Ranked variants of a minibinder against FAR1-RELATED SEQUENCE 3-like

The target is protein FAR1-RELATED SEQUENCE 3-like from Nicotiana tomentosiformis.

Target sequence: MLSDRGVNLTYMQAWRAKEKALEVLRGHPTDSYSCLPSYLYILEKTYPGSVVKLQKTEDDCFLYAFVALSMSIKGWEHCRPVLVVDGTFLKSAYRGIMLTTSTMDAIGSILPLAYAVVDLENDTSWKWFFVQFKQAYDKKPNMCVVSDQNESILKATSTVYTGMPHYA

Starting binder sequence: SMEALFNEKTSEAKSLLSQLSGEALEEYKRVYDTNKKVALDALKKGNEIGTKDALDFMVDFIRDAVENQ

Co-folded model of the target and the binder:
């Protein structure tokens, strides 16, 4: 069971992983964060048991990346069966989208579960995201999804988690 | 000069760690130890990109922890 201190450290680590992924995507491949695949490798070594997935195009270019940190995966066992789902536009220079899920622990604190970076927020990227999420996180009884009224989220969750309620 | 970079970044990371306490210190000591090992292994193989990436990850994560205290 995660303590308040353990949840805070998990939250900070997830936030830092997101921020560093954004720096890599700003198009500085010769910087300290030369490319997203190298950074994701280091992240997985730092937090063993994390789920890291990378999808490339046929031209071997980055398309999608997914991260679920090991501490979040372990903490999920003790959380409410609620997925809060959101998509956030990245800064215009990079033109990507950050996809996120989070949940609430027993005392109502937000626990980040997964982050992804995709090219566009659409049916394909959201379906890919939830396929990876399902592989990282065991399904709970009475799971539900909370998000804005995004049709792609509704389609993806219905396809991957047949019968899961969605609330706005 | 990669050895010089390794020494510089590990020294910077240690300085940042000294600004943490409690559970944060213990967690980021683990981040430091893990990435120092990844960087050292890369250095021994002549993998300059891998060395630099691990060192920068280490320093950046610890710096962010300090800045968000």
């Amino acid at each position: 069971m995660l303590s308040d201190r353990g949840v805070n450290l998990t939250y900070m680590q997830a936030w830092r992983a997101k921020e560093k992924a954004l720096e890599v995507l700003r198009g500085h491949p010769t910087d300290s964060y030369s490319c997203l695949p190298s950074y994701l490798y280091i992240l997985e070594k730092t937090y063993p048991g994390s789920v890291v997935k990378l999808q490339k195009t046929e031209d071997d270019c980055f398309l999608y990346a997914f991260v679920a940190l090991s501490m979040s995966i372990k903490g999920w066992e003790h959380c409410r069966p609620v997925l809060v789902v959101d998509g956030t536009f990245l800064k215009s220079a990079y033109r990507g989208i950050m996809l996120t899920t989070s949940t609430m622990d027993a005392i109502g604190s937000i626990l980040p579960l997964a982050y992804a970076v995709v090219d566009l927020e659409n049916d394909t990227s959201w379906k890919w995201f939830f396929v990876q999420f399902k592989q990282a996180y065991d399904k709970k009884p009475n799971m539900c999804v909370v998000s804005d009224q995004n049709e792609s989220i509704l389609k993806a969750t219905s396809t991957v988690y047949t019968g899961m309620p969605h609330y706005a | 000069s990669m050895e010089a970079l390794f020494n510089e970044k590990t020294s910077e990371a240690k300085s940042l760690l000294s600004q943490l306490s409690g559970e944060a210190l213990e967690e980021y000591k683990r981040v430091y130890d893990t990435n120092k090992k990844v960087a050292l292994d890369a250095l021994k193989k002549g993998n300059e990109i891998g060395t630099k990436d691990a060192l920068d990850f280490m320093v950046d994560f610890i710096r962010d922890a300090v800045e968000n205290q």

All structures and outcomes here are computed predictions, and none has been tested by experiment.

With Asp56Ser, the binder is predicted to outperform the starting design. Neither side chain at this helix 3 position holds a steady contact with the target, so the contacts do not explain the gain. This design becomes the parent sequence, on which further mutations are made.

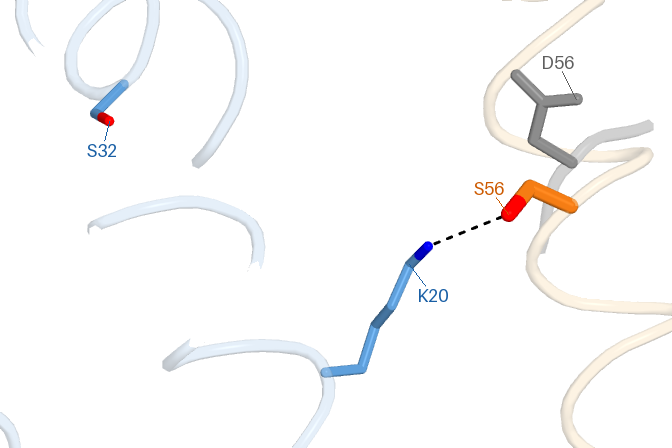
Asp56Ser, with the old side chain in gray, the new one in orange, and target Lys20 and Ser32 in blue. Throughout, dashed lines are the polar contacts of just the one model drawn; the text goes by what most predictions agree on, which may be fewer bonds.

Phe57Thr is a large predicted regression from the parent sequence. From helix 3, Phe57 lies against target Tyr39, Ile42, Leu43 and Thr46, a mostly hydrophobic patch. Threonine probably covers too little of it, and the binder can no longer be placed reliably. Phe57 stays.

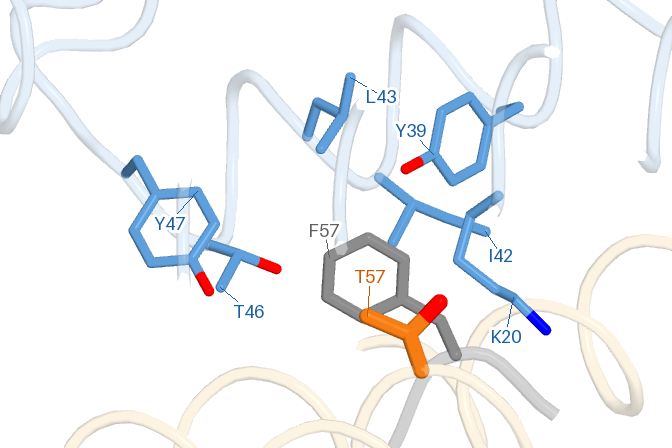
Phe57Thr beside target Tyr39, Ile42, Leu43 and Thr46.

If the binder acquires Ser56Pro and Asp64His, the complex is expected to be far less stable. Ser56 has no lasting partner, Asp64 rests against target Arg16, and the variant has no dependable binding mode. Proline may disrupt helix 3, while histidine removes a negative charge beside arginine. The effects cannot be separated, and both mutations are dropped.

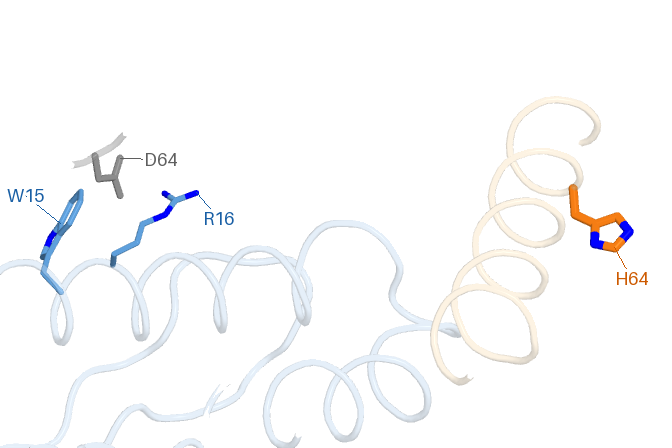
Asp64His laid onto the parent's pose, near target Trp15 and Arg16.

With Phe61Tyr, binding is expected to stay about level with the parent sequence. Phe61, on helix 3, touches target Arg16, Ala17 and Tyr47. Tyrosine keeps the Tyr47 contact and trades the others for a hydrogen bond to target Tyr39, apparently an even exchange. The parent is unchanged.

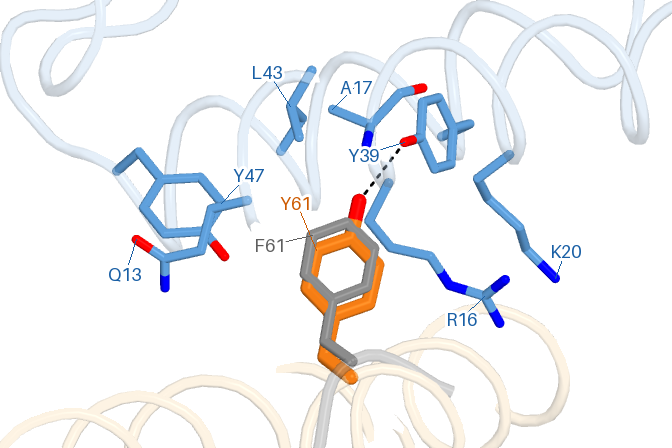
Phe61Tyr among target Arg16, Ala17, Tyr39 and Tyr47.

The design carrying Arg30Leu and Phe57Val is predicted to underperform the parent sequence by a wide margin. Leucine cannot make the hydrogen bond from Arg30, on helix 2, to the backbone of target Thr46. Valine offers the hydrophobic patch much less surface than Phe57. Either loss could explain why no convincing complex emerges, and neither mutation is kept.

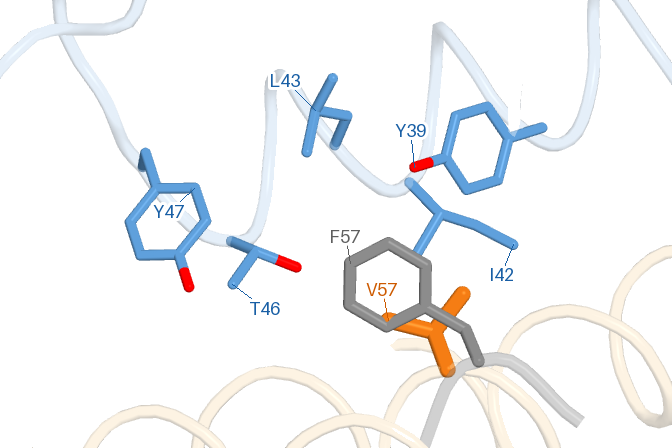
Phe57Val facing target Tyr39, Ile42, Leu43 and Thr46.

Asn35Val is computed to be a large step back from the parent sequence. Asn35, on helix 2, hydrogen-bonds to target Thr46, and with valine the binder's placement becomes uncertain. The threonine hydroxyl probably needs a polar partner despite its hydrophobic surroundings. Asn35 is retained.

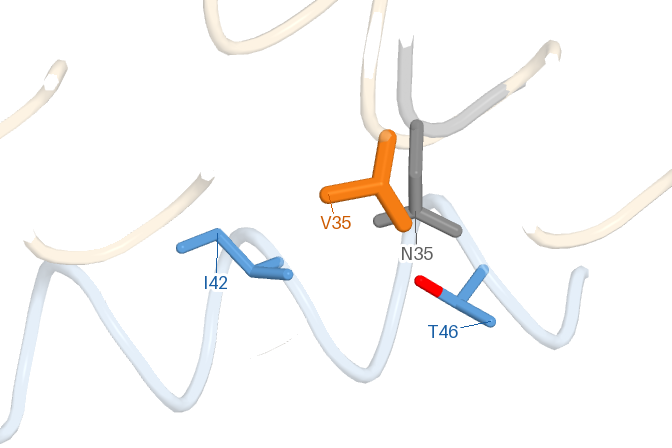
Asn35Val next to target Ile42 and Thr46.

Should the binder take on Asp64Tyr, the modelled complex is much less stable. Asp64 sits against target Arg16, whereas the tyrosine variant finds no well-defined position on the target. As with histidine, a ring replaces a small acid beside a positive residue, so lost charge, added bulk or both may be responsible. The mutation is discarded.

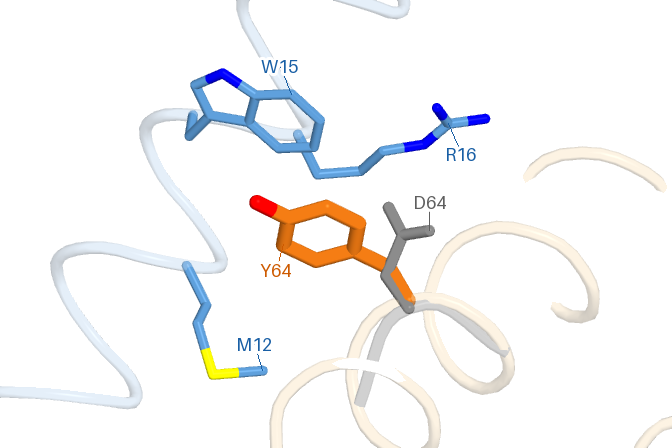
Asp64Tyr laid onto the parent's pose, with target Met12, Trp15 and Arg16.

Once Phe61Val is introduced, binding is expected to increase relative to the parent sequence. Valine gives up the ring's contacts with target Arg16 and Ala17 and only grazes Tyr47, while binder Phe57 now reaches Tyr47. The smaller residue may let its neighbor settle differently, though the contacts explain the gain only in part. The new parent carries Ser56 and Val61.

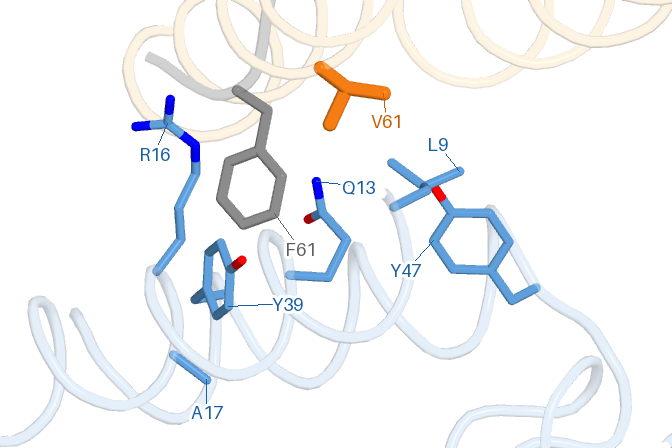
Phe61Val with target Arg16, Ala17, Tyr39 and Tyr47.

With Phe57Glu, the binder is predicted to underperform the parent sequence. Glutamate still lies against target Tyr39, Ile42 and Thr46 and hydrogen-bonds to Tyr39, but loses Leu43 and Tyr47. Binder Val31 and Val38 also part from target Thr46 and Lys45. New contacts with target Arg5, Leu9 and Gln13 do not appear to make up for placing a charge on the hydrophobic patch. Phe57 remains.

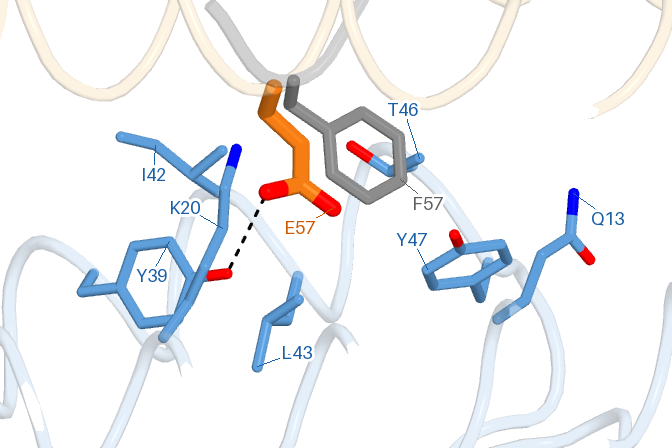
Phe57Glu beside target Tyr39, Ile42, Leu43, Thr46 and Tyr47.

Asp53Glu with Val61Phe is a predicted improvement on the parent sequence. On helix 3, Asp53 hydrogen-bonds to target Ser38, whereas the longer glutamate lies along both Cys35 and Ser38. The restored Phe61 meets target Arg16, Ala17, Lys20 and Tyr47. Binder Asp60 gains a salt bridge to target Lys20 as binder Asp64 loses one to Arg16.

Both mutations enter the parent sequence. It now differs from the lower-ranked Asp56Ser design only at position 53, which supports glutamate there when Phe61 is present. Glu53 with Val61 is untested.

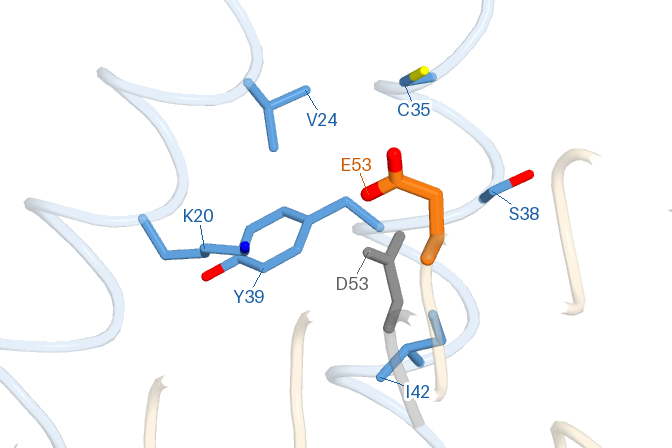
Asp53Glu near target Cys35, Ser38, Tyr39 and Ile42.

If the binder acquires Gly50Ile, the complex is predicted to be about as stable as before. Gly50, on helix 3, only brushes target Ser38, while isoleucine rests against Ser38 and Tyr41. Binder Glu53 picks up target Tyr39 and Ile42, but it and Ile49 leave target Cys35, and binder Thr34 leaves target Lys45. The gains and losses seem to cancel, and Gly50 stays.

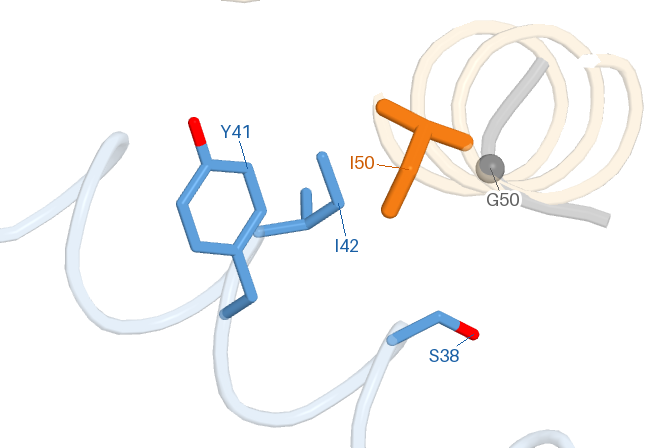
Gly50Ile with target Ser38, Tyr41 and Ile42.

For Val38Ile, binding is expected to remain roughly level with the parent sequence. The larger side chain on helix 2 keeps valine's contact with target Lys45 and adds Ile42, while binder Glu53 loses target Cys35. The extra methyl group appears to fit without net benefit and is not carried forward.

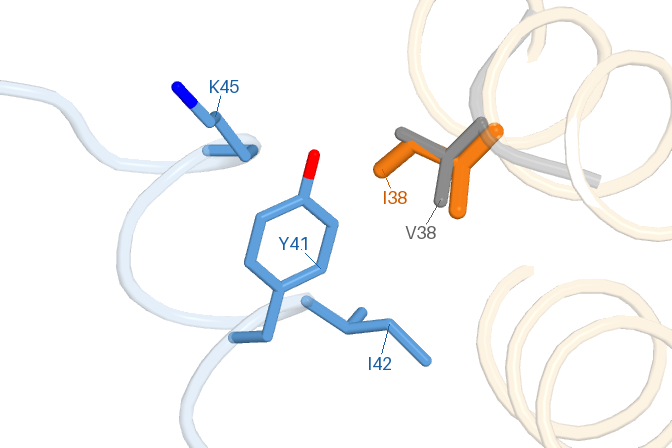
Val38Ile alongside target Tyr41, Ile42 and Lys45.

The Arg30Lys design is predicted to fall short of the parent sequence. Arginine hydrogen-bonds to the backbone of target Thr46, but lysine finds no steady partner, and binder Glu27 also loses its hold on target Gln13. Since the charge is preserved, the reach and hydrogen-bonding geometry of arginine probably matter. Arg30 is kept.

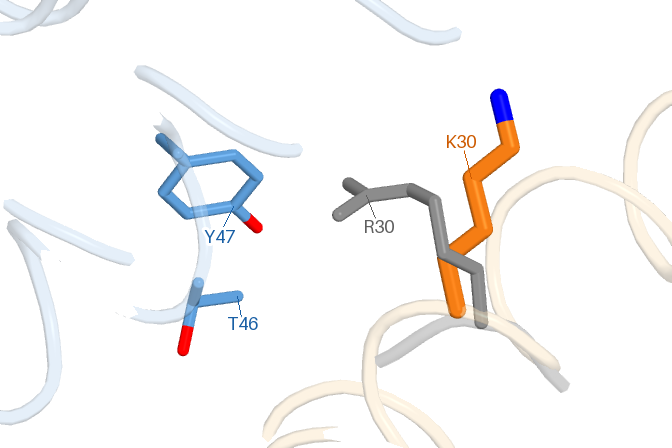
Arg30Lys near target Thr46 and Tyr47.

Tyr28His with Phe57Ile is a large computed regression from the parent sequence. Tyr28, on helix 2, leans on target Gln13 and Phe57 covers the hydrophobic patch, but the variant has no trustworthy placement. The result fits a preference for a ring at position 57, although His28 may share the blame. Neither mutation is adopted.

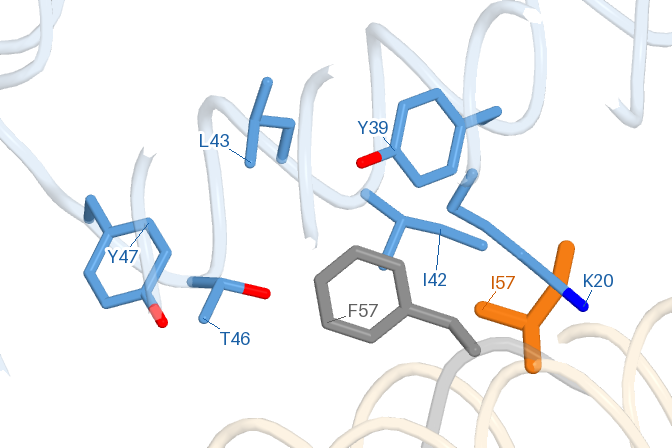
Phe57Ile among target Tyr39, Ile42, Leu43 and Thr46.

Assuming the binder acquires Asn35Ile and Glu53Ile, the complex is expected to be far less stable. Isoleucine cannot reproduce the hydrogen bond from Asn35 to target Thr46, and at position 53 it puts a branched side chain where flexible glutamate meets target Cys35 and Ser38. The variant's binding mode is too uncertain to interpret, and neither effect is isolated. The parent stands.

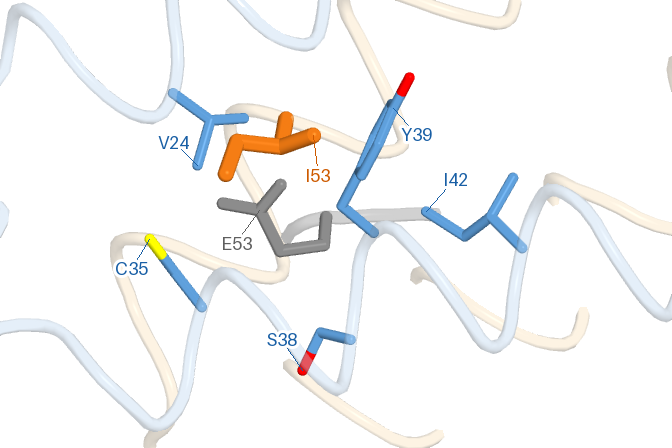
Glu53Ile facing target Cys35, Ser38, Tyr39 and Ile42.

With Asn35Gln, binding is expected to drop sharply relative to the parent sequence. Glutamine keeps the amide that asparagine offers target Thr46 but holds it a carbon farther out, and the binder has no reliable position. Together with Asn35Val, this suggests that the site needs both polarity and a particular length. Asn35 stays.

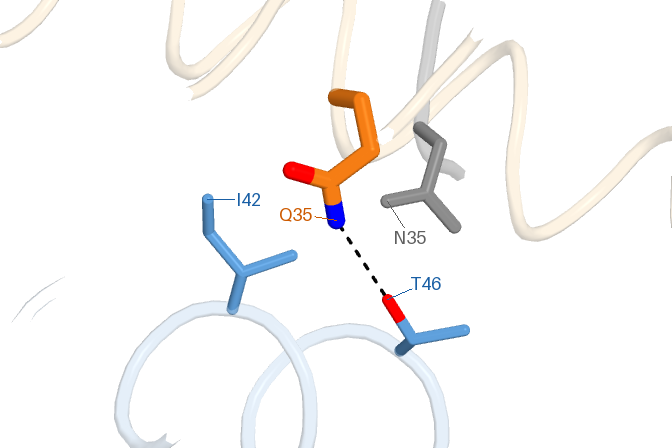
Asn35Gln beside target Ile42 and Thr46.

The design with Tyr28His and Asn35Leu is predicted to perform far below the parent sequence. His28 hydrogen-bonds to target Arg16 in place of tyrosine's contact with Gln13, and Leu35 touches target Ile42 instead of bonding to Thr46. The binder shifts, gaining contacts with target Pro48, Ser38 and Tyr39 while losing others with Cys35 and Lys45. Losing Asn35 is a plausible cause, but His28 is never tested alone. Both mutations are set aside.

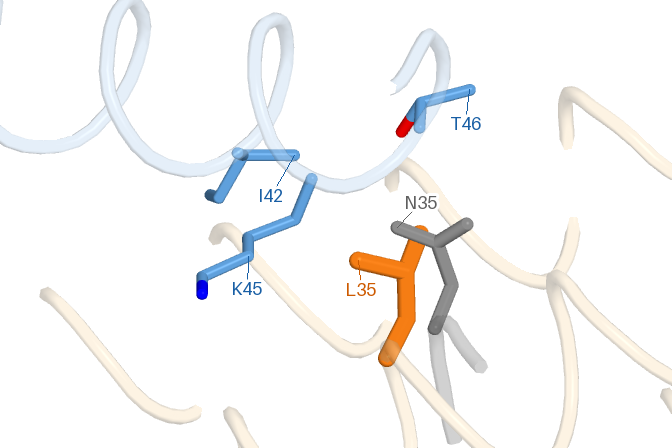
Asn35Leu with target Ile42, Lys45 and Thr46.

The best design overall is the one produced by Asp53Glu with Val61Phe. Because position 61 returns to phenylalanine, it differs from the start only by Asp53Glu and Asp56Ser. It is predicted to be far better than the starting design, and its interface is modelled with confidence.

Final binder sequence: SMEALFNEKTSEAKSLLSQLSGEALEEYKRVYDTNKKVALDALKKGNEIGTKEALSFMVDFIRDAVENQ

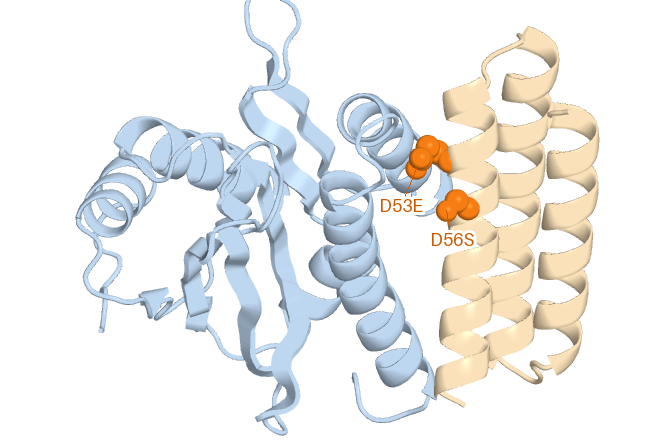
The final complex, with the target in pale blue, the binder in pale orange, and the changed side chains, Glu53 and Ser56, as orange spheres.

The predictions favor a binder that covers target Tyr39, Ile42, Leu43 and Thr46 with a large hydrophobic ring, Phe57, and hydrogen-bonds to Thr46 through the short amide of Asn35 and the long side chain of Arg30. They prefer glutamate to aspartate at binder position 53, beside target Cys35 and Ser38. They also prefer serine to aspartate at position 56, which hydrogen-bonds to target Lys20 in the final model. Acidic residues appear to suit target Arg16 and Lys20, with direct support for binder Asp64 and only modelled salt bridges for Asp60, which also lies near the like-charged target Glu23.

Binder position 61 accepts phenylalanine, tyrosine or valine, with valine ahead when Asp53 is present, and isoleucine at 38 or 50 brings no clear gain. The predictions argue against a smaller or charged residue at 57, a hydrophobic or longer one at 35, lysine at 30 and an aromatic ring at 64.